We started with a helical minibinder of 75 residues, for which the modelling found no convincing way to sit on its target, the acyl-coenzyme A thioesterase THEM4 from a Deltaproteobacteria bacterium. Every structure and every verdict on binding here came from prediction, and none from measurement.

The target's sequence: MEFISNGYCFACGEKNPHGLKMKFQVDPEKQAIQTVFTVDPTYQGWDGVVHGGIISTLLDETMANLVYHLGFNAIAASLEVRFRHPTPILQPLQITGEITEVHKKLVKAKASLKKEDGTLLATATSSFVRQGP

The starting binder: QSFEDYRSDEALMEFFLEQARLFAAENGIPFKLSSEDLAVAREVARAYYDRNVQGGSVESFIEQVKDLAKDLLLN

Predicted complex (target, then binder):
């Protein structure tokens, strides 16, 4: 199976009219990525709180986008998310990610989601497996 | 062969190790895999299994595990 980006990614795709349209800043020297994102009330779960699945999407895409832009040609194989505090809608959220391990075909990354004041709201780790041959 | 033969982590890793032993013997190289290599093999082989169950073949899965064994042994 071949994996192709067509601009319709739910998380970052410019062409998806229902997408989140996340934008990222990548630092190749640090193998790191960052973004700021405010979640619309459309994506809440409990009243005023971002749905856990949306939090997972934000963290997953942050790591996947980093892996993509660094040229690893790797597809996600696992995602683990820990929810520490409720994530509010309608507030800027600071999302960062970095590569933590590269060993042959395996690439690992981690990400965090914080409030503007630095409060840690959620963390994630992911493993990516390089395509090929 | 069917995917059922490789479903458990135990069966998957047994198959990986068998392929690694065969490659090492065929090429006259030491059968040496660190605990880190084995951890990588476990994660990567599981990903190969899952992807081939979804849209590949058992033959493609087998070939990918053989390549993984070669890759880890040759450093």
């Amino acid at each position: 199976m071949e994996f192709i980006s067509n601009g319709y990614c739910f998380a970052c795709g410019e062409k998806n009219p229902h997408g989140l349209k996340m934008k990222f800043q990548v630092d190749p020297e640090k193998q790191a990525i960052q973004t700021v994102f405010t979640v619309d009330p459309t994506y809440q779960g409990w009243d005023g709180v971002v749905h856990g699945g949306i939090i997972s999407t934000l963290l997953d895409e942050t790591m996947a986008n980093l892996v993509y832009h660094l040229g690893f040609n790797a597809i996600a194989a696992s995602l683990e998310v820990r929810f520490r505090h409720p994530t509010p809608i309608l507030q800027p959220l600071q999302i960062t990610g970095e590569i933590t391990e590269v060993h042959k075909k395996l690439v690992k990354a981690k990400a965090s989601l914080k409030k503007e004041d630095g409060t840690l709201l959620a963390t994630a780790t992911s493993s990516f497996v390089r395509q090929g041959p | 062969q069917s995917f059922e033969d490789y479903r458990s982590d135990e069966a998957l890793m047994e198959f990986f190790l068998e392929q690694a032993r065969l490659f090492a013997a065929e090429n006259g190289i030491p059968f040496k895999l660190s605990s880190e290599d084995l951890a990588v093999a476990r994660e990567v082989a599981r990903a190969y299994y899952d992807r081939n169950v979804q849209g590949g073949s058992v033959e493609s899965f087998i070939e990918q595990v053989k390549d993984l064994a070669k890759d880890l042994l040759l450093n």

## Mutant 1: position 30

The first swap, P30->E in a binder loop, was predicted to be neutral. Trading a rigid proline for a flexible, charged glutamate left the binder as uncertainly placed as before, so the starting design stayed.

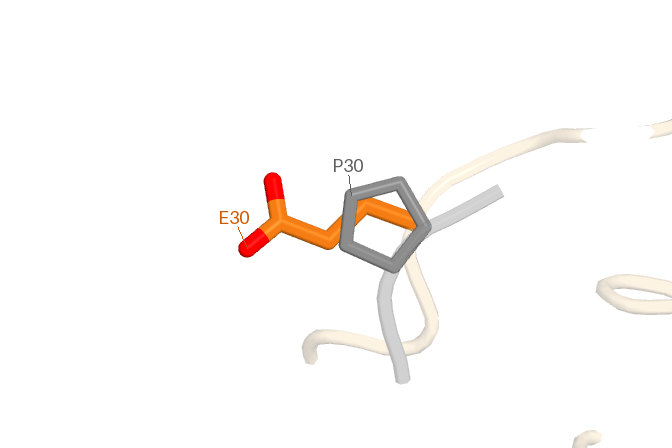
P30->E, with no target residue near enough to draw; close-ups show the old side chain in gray, the new in orange and target residues in blue. These views use one predicted model apiece and draw its polar contacts as dashes; the description keeps to bonds found in a majority of the models.

## Mutant 2: position 67

With D67->E, in the binder's fourth helix, predicted affinity fell. The swap kept the negative charge and lengthened the side chain by one carbon. Neither version had a reliable placement, so no contact explained the loss, and D67 remained.

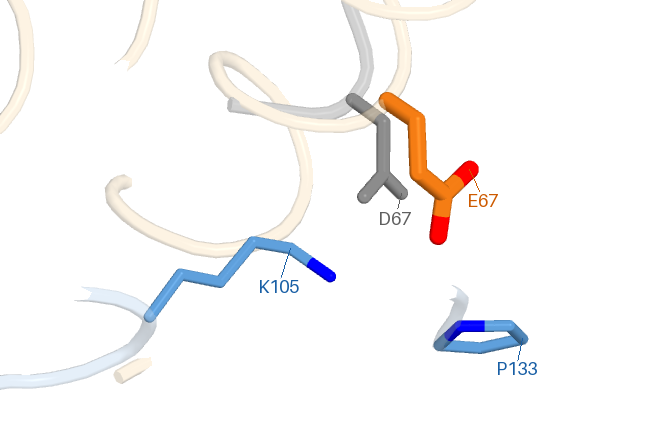
D67->E beside the target's K105 and P133.

## Mutant 3: positions 36 and 71

Next came E36->K + D71->S, and predicted binding was stronger. The binder now settled into a definite position. Its K36, in helix 3, lay against the target strand residues E101 and H103, forming a salt bridge with E101. Its S71, in helix 4, just grazed the target's loop lysines, K104 and K105.

The old acids would each have faced a like charge in this arrangement, so both swaps plausibly relieved repulsion, though neither could be credited alone. Both were carried forward in the best design so far.

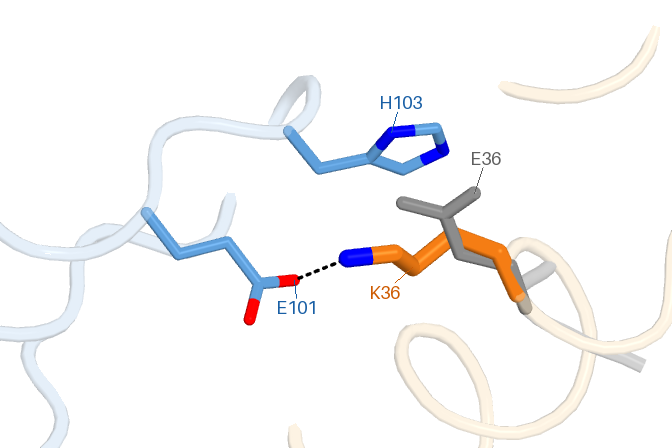
E36->K with the target's E101 and H103.

## Mutant 4: position 48

Y48->I, in helix 3, was predicted to be deleterious. The tyrosine had rested against the target's V129, and with isoleucine the binder could no longer be placed reliably. A shorter, branched side chain probably could not cover that strand as the ring had. Y48 stayed.

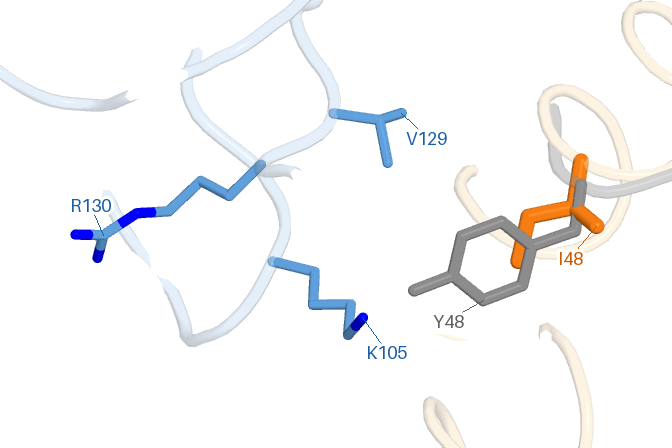
Y48->I near the target's K105, V129 and R130.

## Mutant 5: position 75

At the binder's C-terminus, N75->D raised predicted affinity. The asparagine had only brushed the target's K104, whereas the aspartate lay against it and formed a salt bridge. The two side chains are nearly the same size, which made the added negative charge the likely cause. D75 joined the best design so far.

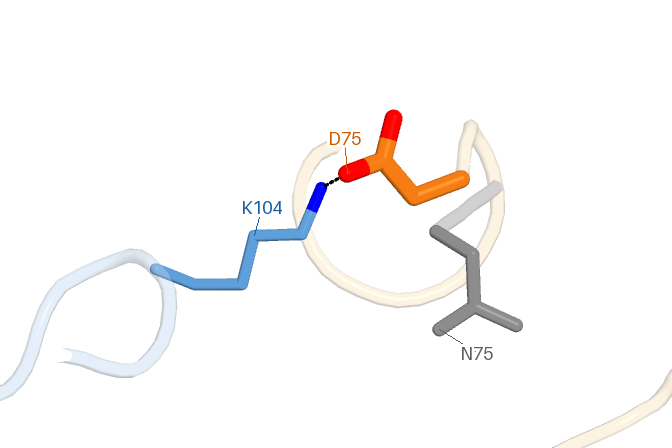
N75->D next to the target's K104.

## Mutant 6: positions 63 and 67

Predicted binding was far weaker with E63->Q + D67->L, both in helix 4. The two acids had leaned on the target's P133, and D67 had also paired with its K105. The mutant had no dependable placement. Losing both charges near a lysine-bearing loop may have been too much, or leucine may have fitted poorly, but the effects could not be separated. Neither swap was kept.

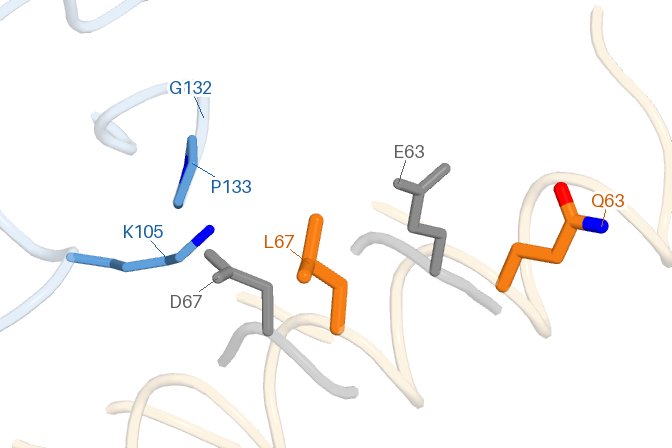
E63->Q + D67->L with the target's K105, G132 and P133.

## Mutant 7: position 43

E43->K, in the middle of helix 3, sent predicted affinity sharply down. The glutamate had lain along the target's L106, made a salt bridge with K108 and hydrogen-bonded to S127. Lysine would put a positive charge beside K108, and that repulsion probably explained why the binder lost its defined position. E43 was retained.

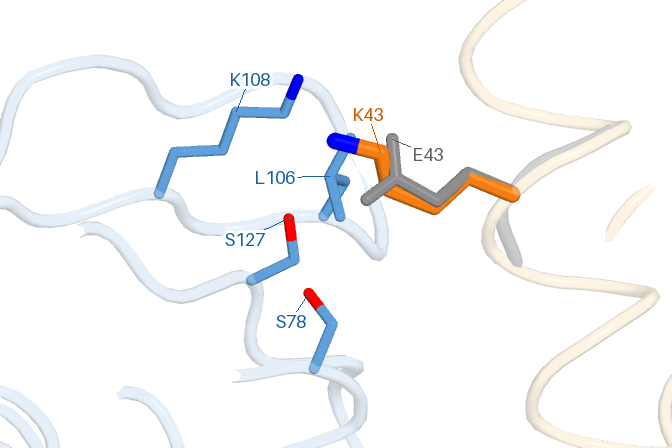
E43->K, laid onto the earlier design's pose, with the target's S78, L106, K108 and S127.

## Mutant 8: position 36

When K36->T was tried, predicted binding weakened. Threonine still touched the target's H103, but the salt bridge to E101 was gone, as was a distant hydrogen bond from the binder's R51 to the backbone of the target's V129. This suggested that lysine's reach and charge mattered here, and K36 stayed.

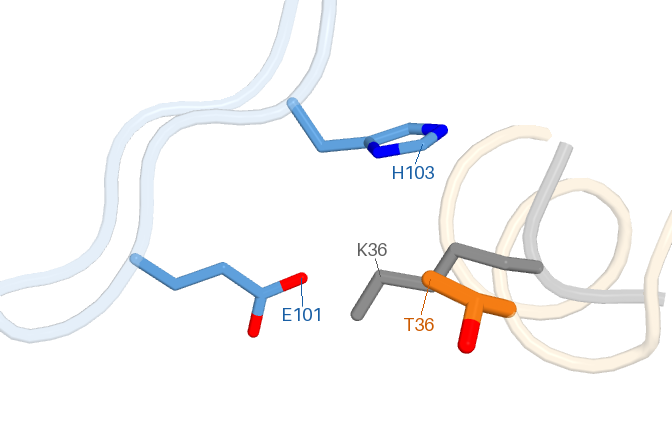
K36->T opposite the target's E101 and H103.

## Mutant 9: position 51

R51->Q, toward the end of helix 3, was predicted to be strongly beneficial. Arginine had pressed against the target's I75 and V129 and hydrogen-bonded to both backbones. Glutamine kept the contact with I75 and made a hydrogen bond to the target's Q131 instead.

The arginine had looked well connected, so contacts alone would hardly have foretold this. Perhaps a smaller, uncharged side chain sat more comfortably at the edge of that hydrophobic patch. Q51 became part of the best design so far.

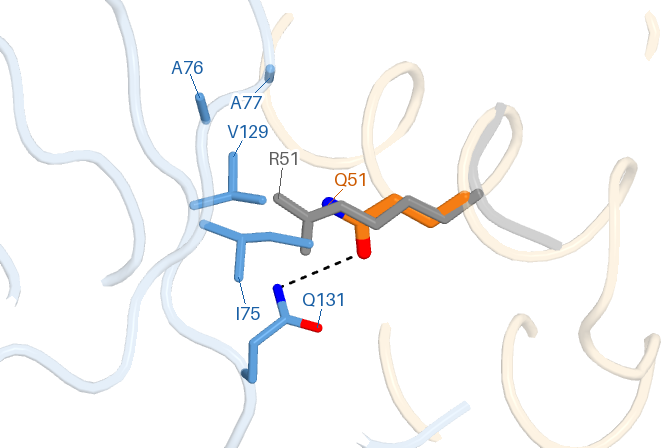
R51->Q among the target's I75, A76, A77, V129 and Q131.

## Mutant 10: position 35

S35->E, at the start of helix 3, left predicted affinity about where it was. Although next in sequence to K36, neither residue made lasting contact with the target, so the new charge apparently had no partner. The swap was dropped.

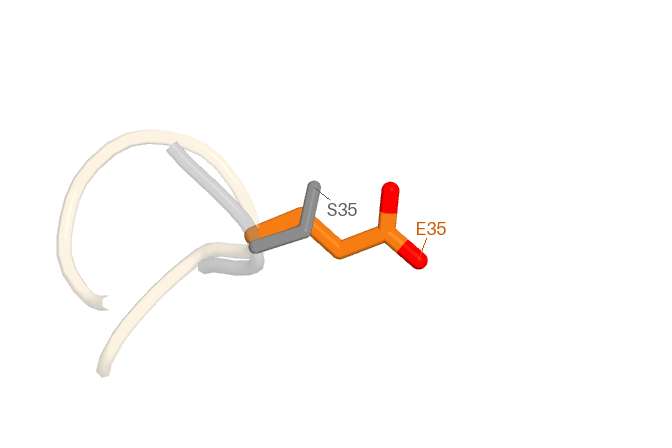
S35->E, with no target residue close enough to show.

## Mutant 11: position 67

Back in helix 4, D67->N was predicted to be neutral. Asparagine stayed against the target's P133 but gave up the salt bridge to K105. Meanwhile, the hydrogen bond to the target's Q131 passed from the binder's Q51 to its Q64. The salt bridge therefore seemed dispensable, at least when the side chain kept its size and polarity. The best design so far kept D67.

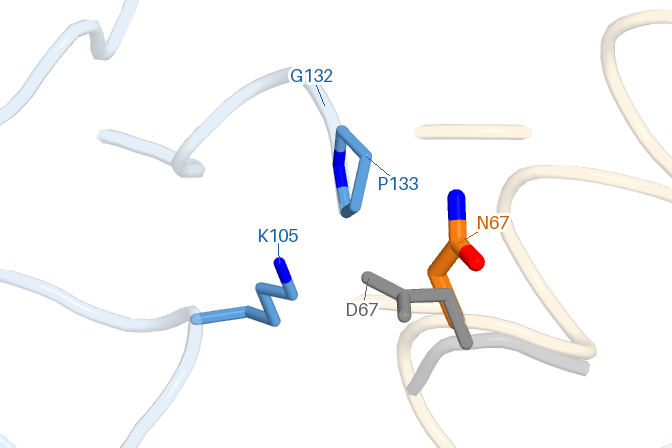
D67->N beside the target's K105, G132 and P133.

## Mutant 12: position 37

With D37->A, early in helix 3, predicted binding was much weaker. Aspartate had hydrogen-bonded to the target's H103, which alanine scarcely reached. The binder's K36 also came away from H103, and its S71 lost a backbone hydrogen bond with the target's K104. D37 seemed to steady this whole end of the interface, and it remained.

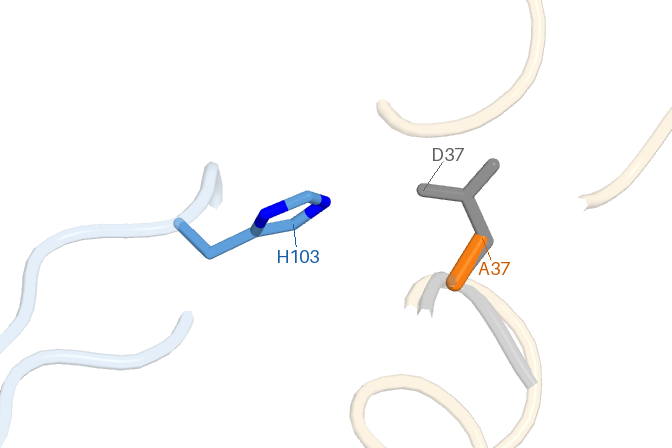
D37->A facing the target's H103.

## Mutant 13: position 51

Predicted affinity fell steeply with Q51->E. Glutamate made only glancing contact with the target's I75 and no hydrogen bond to Q131. Although the binder's K36 drew closer to the target's E101, three other binder residues let go: A47 of V129, Y48 of the R130 backbone, and D67 of P133.

Glutamate has almost glutamine's shape, so charge was the likely problem. Side chains of either sign had now done worse here than the neutral amide, which was kept.

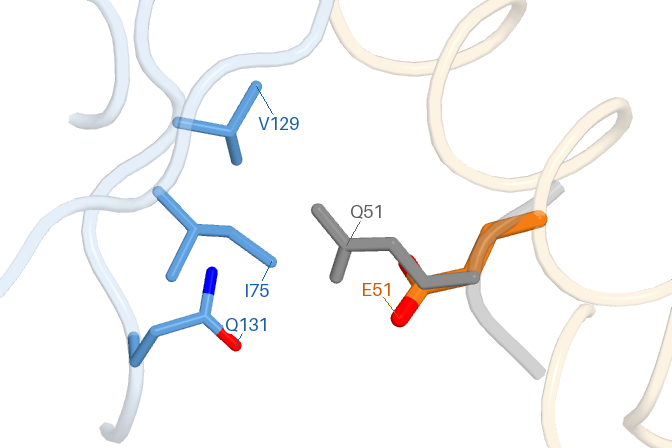
Q51->E with the target's I75, V129 and Q131.

## Mutant 14: position 37

D37->T was predicted to be highly deleterious. Despite its hydroxyl, threonine did not replace the hydrogen bond to the target's H103. As with alanine, the binder's K36 and S71 lost their holds on H103 and K104, and this time its D67 also left P133. A salt bridge regained between the binder's D75 and the target's K104 did not compensate. Polarity alone was apparently insufficient, and D37 stayed.

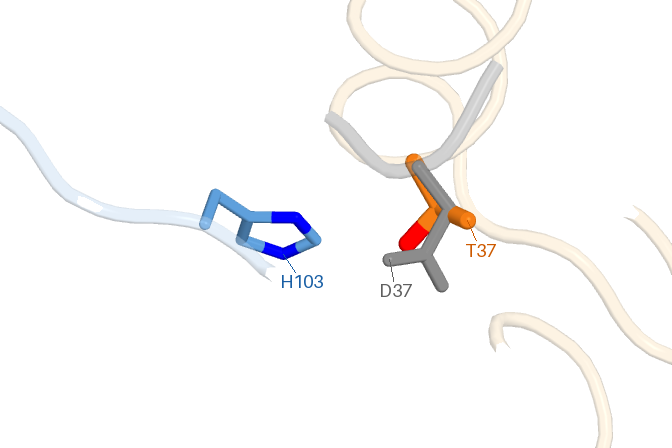
D37->T next to the target's H103.

## Mutant 15: position 36

The swap K36->L made predicted binding far weaker. Leucine preserved the contact with the target's H103 but could not pair with E101. Threonine had shown the same pattern, which pointed to the salt bridge as lysine's main contribution, though the contacts did not explain why this loss was larger. K36 was retained.

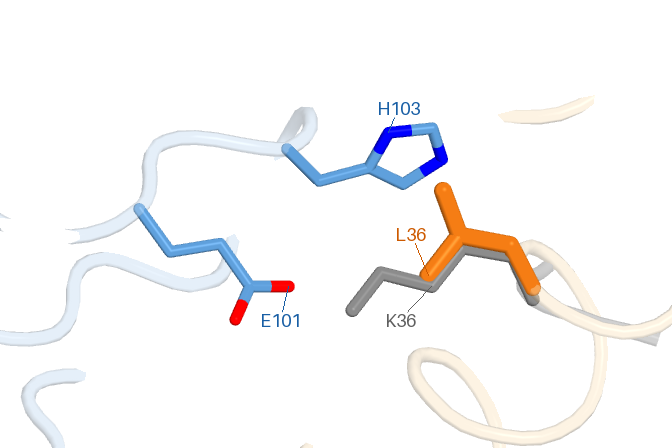
K36->L with the target's E101 and H103.

## Mutant 16: position 75

At the binder's tail, D75->Y brought a large fall in predicted affinity. In the best design so far, D75 by now only skimmed the target's K104. Tyrosine lay more fully against that lysine, while the binder's Q51 lost its hydrogen bond to the target's Q131. Since aspartate had also outdone asparagine, a nearby negative charge seemed to count for more than close packing. D75 stayed.

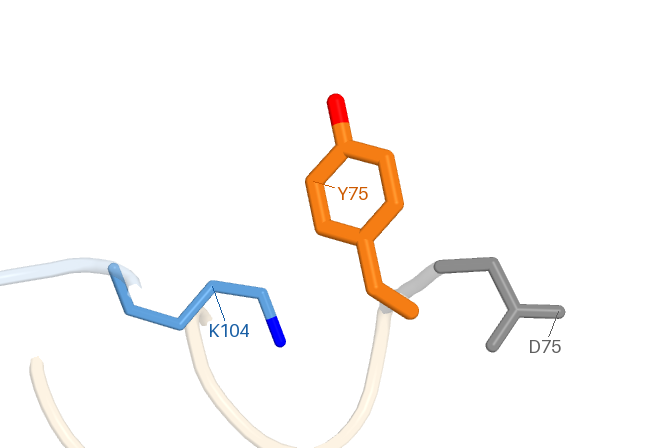
D75->Y alongside the target's K104.

## Mutant 17: position 64

Q64->K, in helix 4, left predicted binding essentially unchanged. Glutamine had hardly met the target's Q131, whereas lysine hydrogen-bonded to both its backbone and its side chain. Such bonds may only have repaid the cost of displacing water and ordering a flexible lysine. The swap was not carried forward.

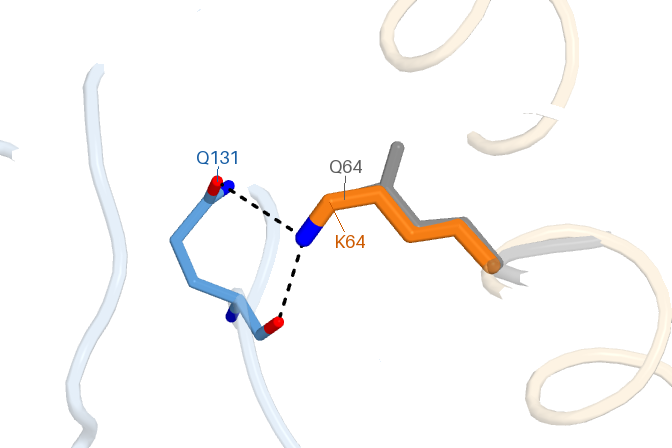
Q64->K near the target's Q131.

## Mutant 18: positions 7 and 25

Together, R7->E + A25->K, in helices 1 and 2, were predicted to be neutral. Neither position engaged the target consistently before or after, which probably explained why the altered charges mattered so little. Both swaps were set aside.

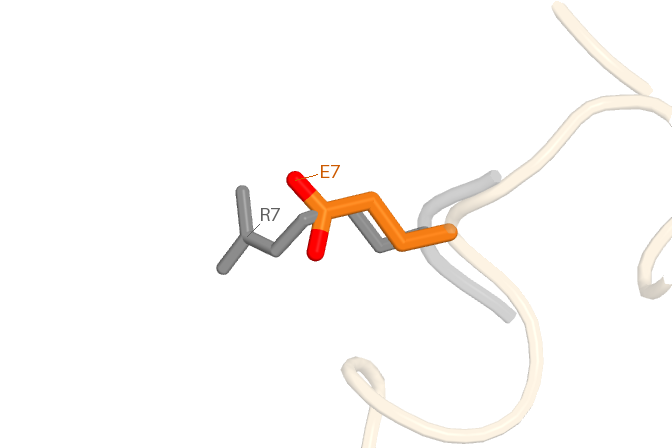
R7->E, with no target residue within drawing distance.

## Mutant 19: position 34

Predicted affinity held steady with S34->T, in the loop leading into helix 3. The swap added a methyl group where neither side chain kept up any contact with the target, and S34 remained.

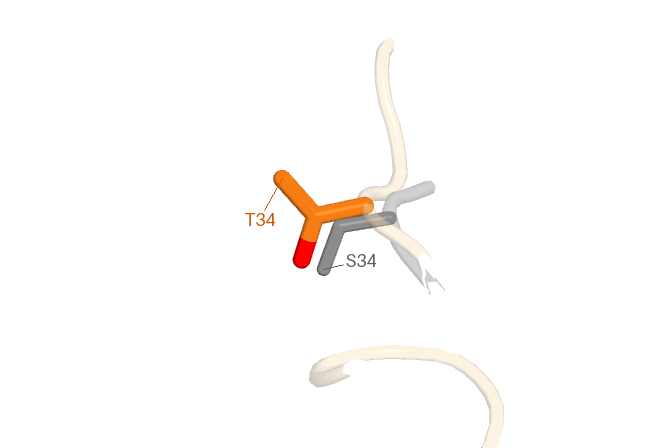
S34->T, with no target residue nearby to draw.

## What the predictions favored

The best design overall was mutant 9, carrying E36->K + R51->Q + D71->S + N75->D. Its predicted binding was far stronger than the starting design's, and it sat in a confidently modelled position, with helix 3 against the target's strands and helix 4 and the tail beside the K104 and K105 loop.

Its sequence: QSFEDYRSDEALMEFFLEQARLFAAENGIPFKLSSKDLAVAREVARAYYDQNVQGGSVESFIEQVKDLAKSLLLD

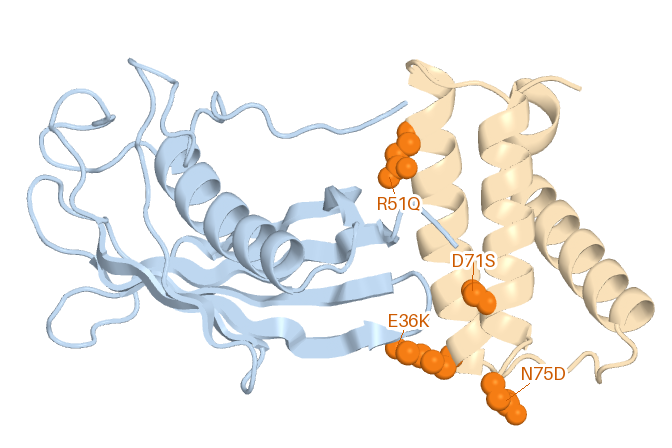
The whole final complex, with the target in pale blue, the binder in pale orange and side chains that differ from the start as orange spheres.

The predictions favored a binder whose third helix matched the target's charges locally: a lysine at 36 for the target's E101, an aspartate at 37 for H103, and a glutamate at 43 for K108 and S127. Further along, they preferred an aromatic Y48 against the target's V129 and a neutral, polar Q51 by I75 and Q131. The binder's V40, V44 and A47 covered the target's hydrophobic L106 and V129, although those binder positions were never varied.

Around the target's K104 and K105, the preference was for an acid at binder position 75 and aspartate or asparagine at 67. The binder's L68, L72 and L74 added contacts that went untested, and its S71 was tried only together with K36.

The things to avoid, by these predictions, were a positive charge at 43, either charge at 51, uncharged replacements at 36, 37 or 75, isoleucine in place of the ring at 48, and the pairing of Q63 with L67. Swaps away from the interface made little difference, and an extra modelled contact did not by itself raise predicted affinity.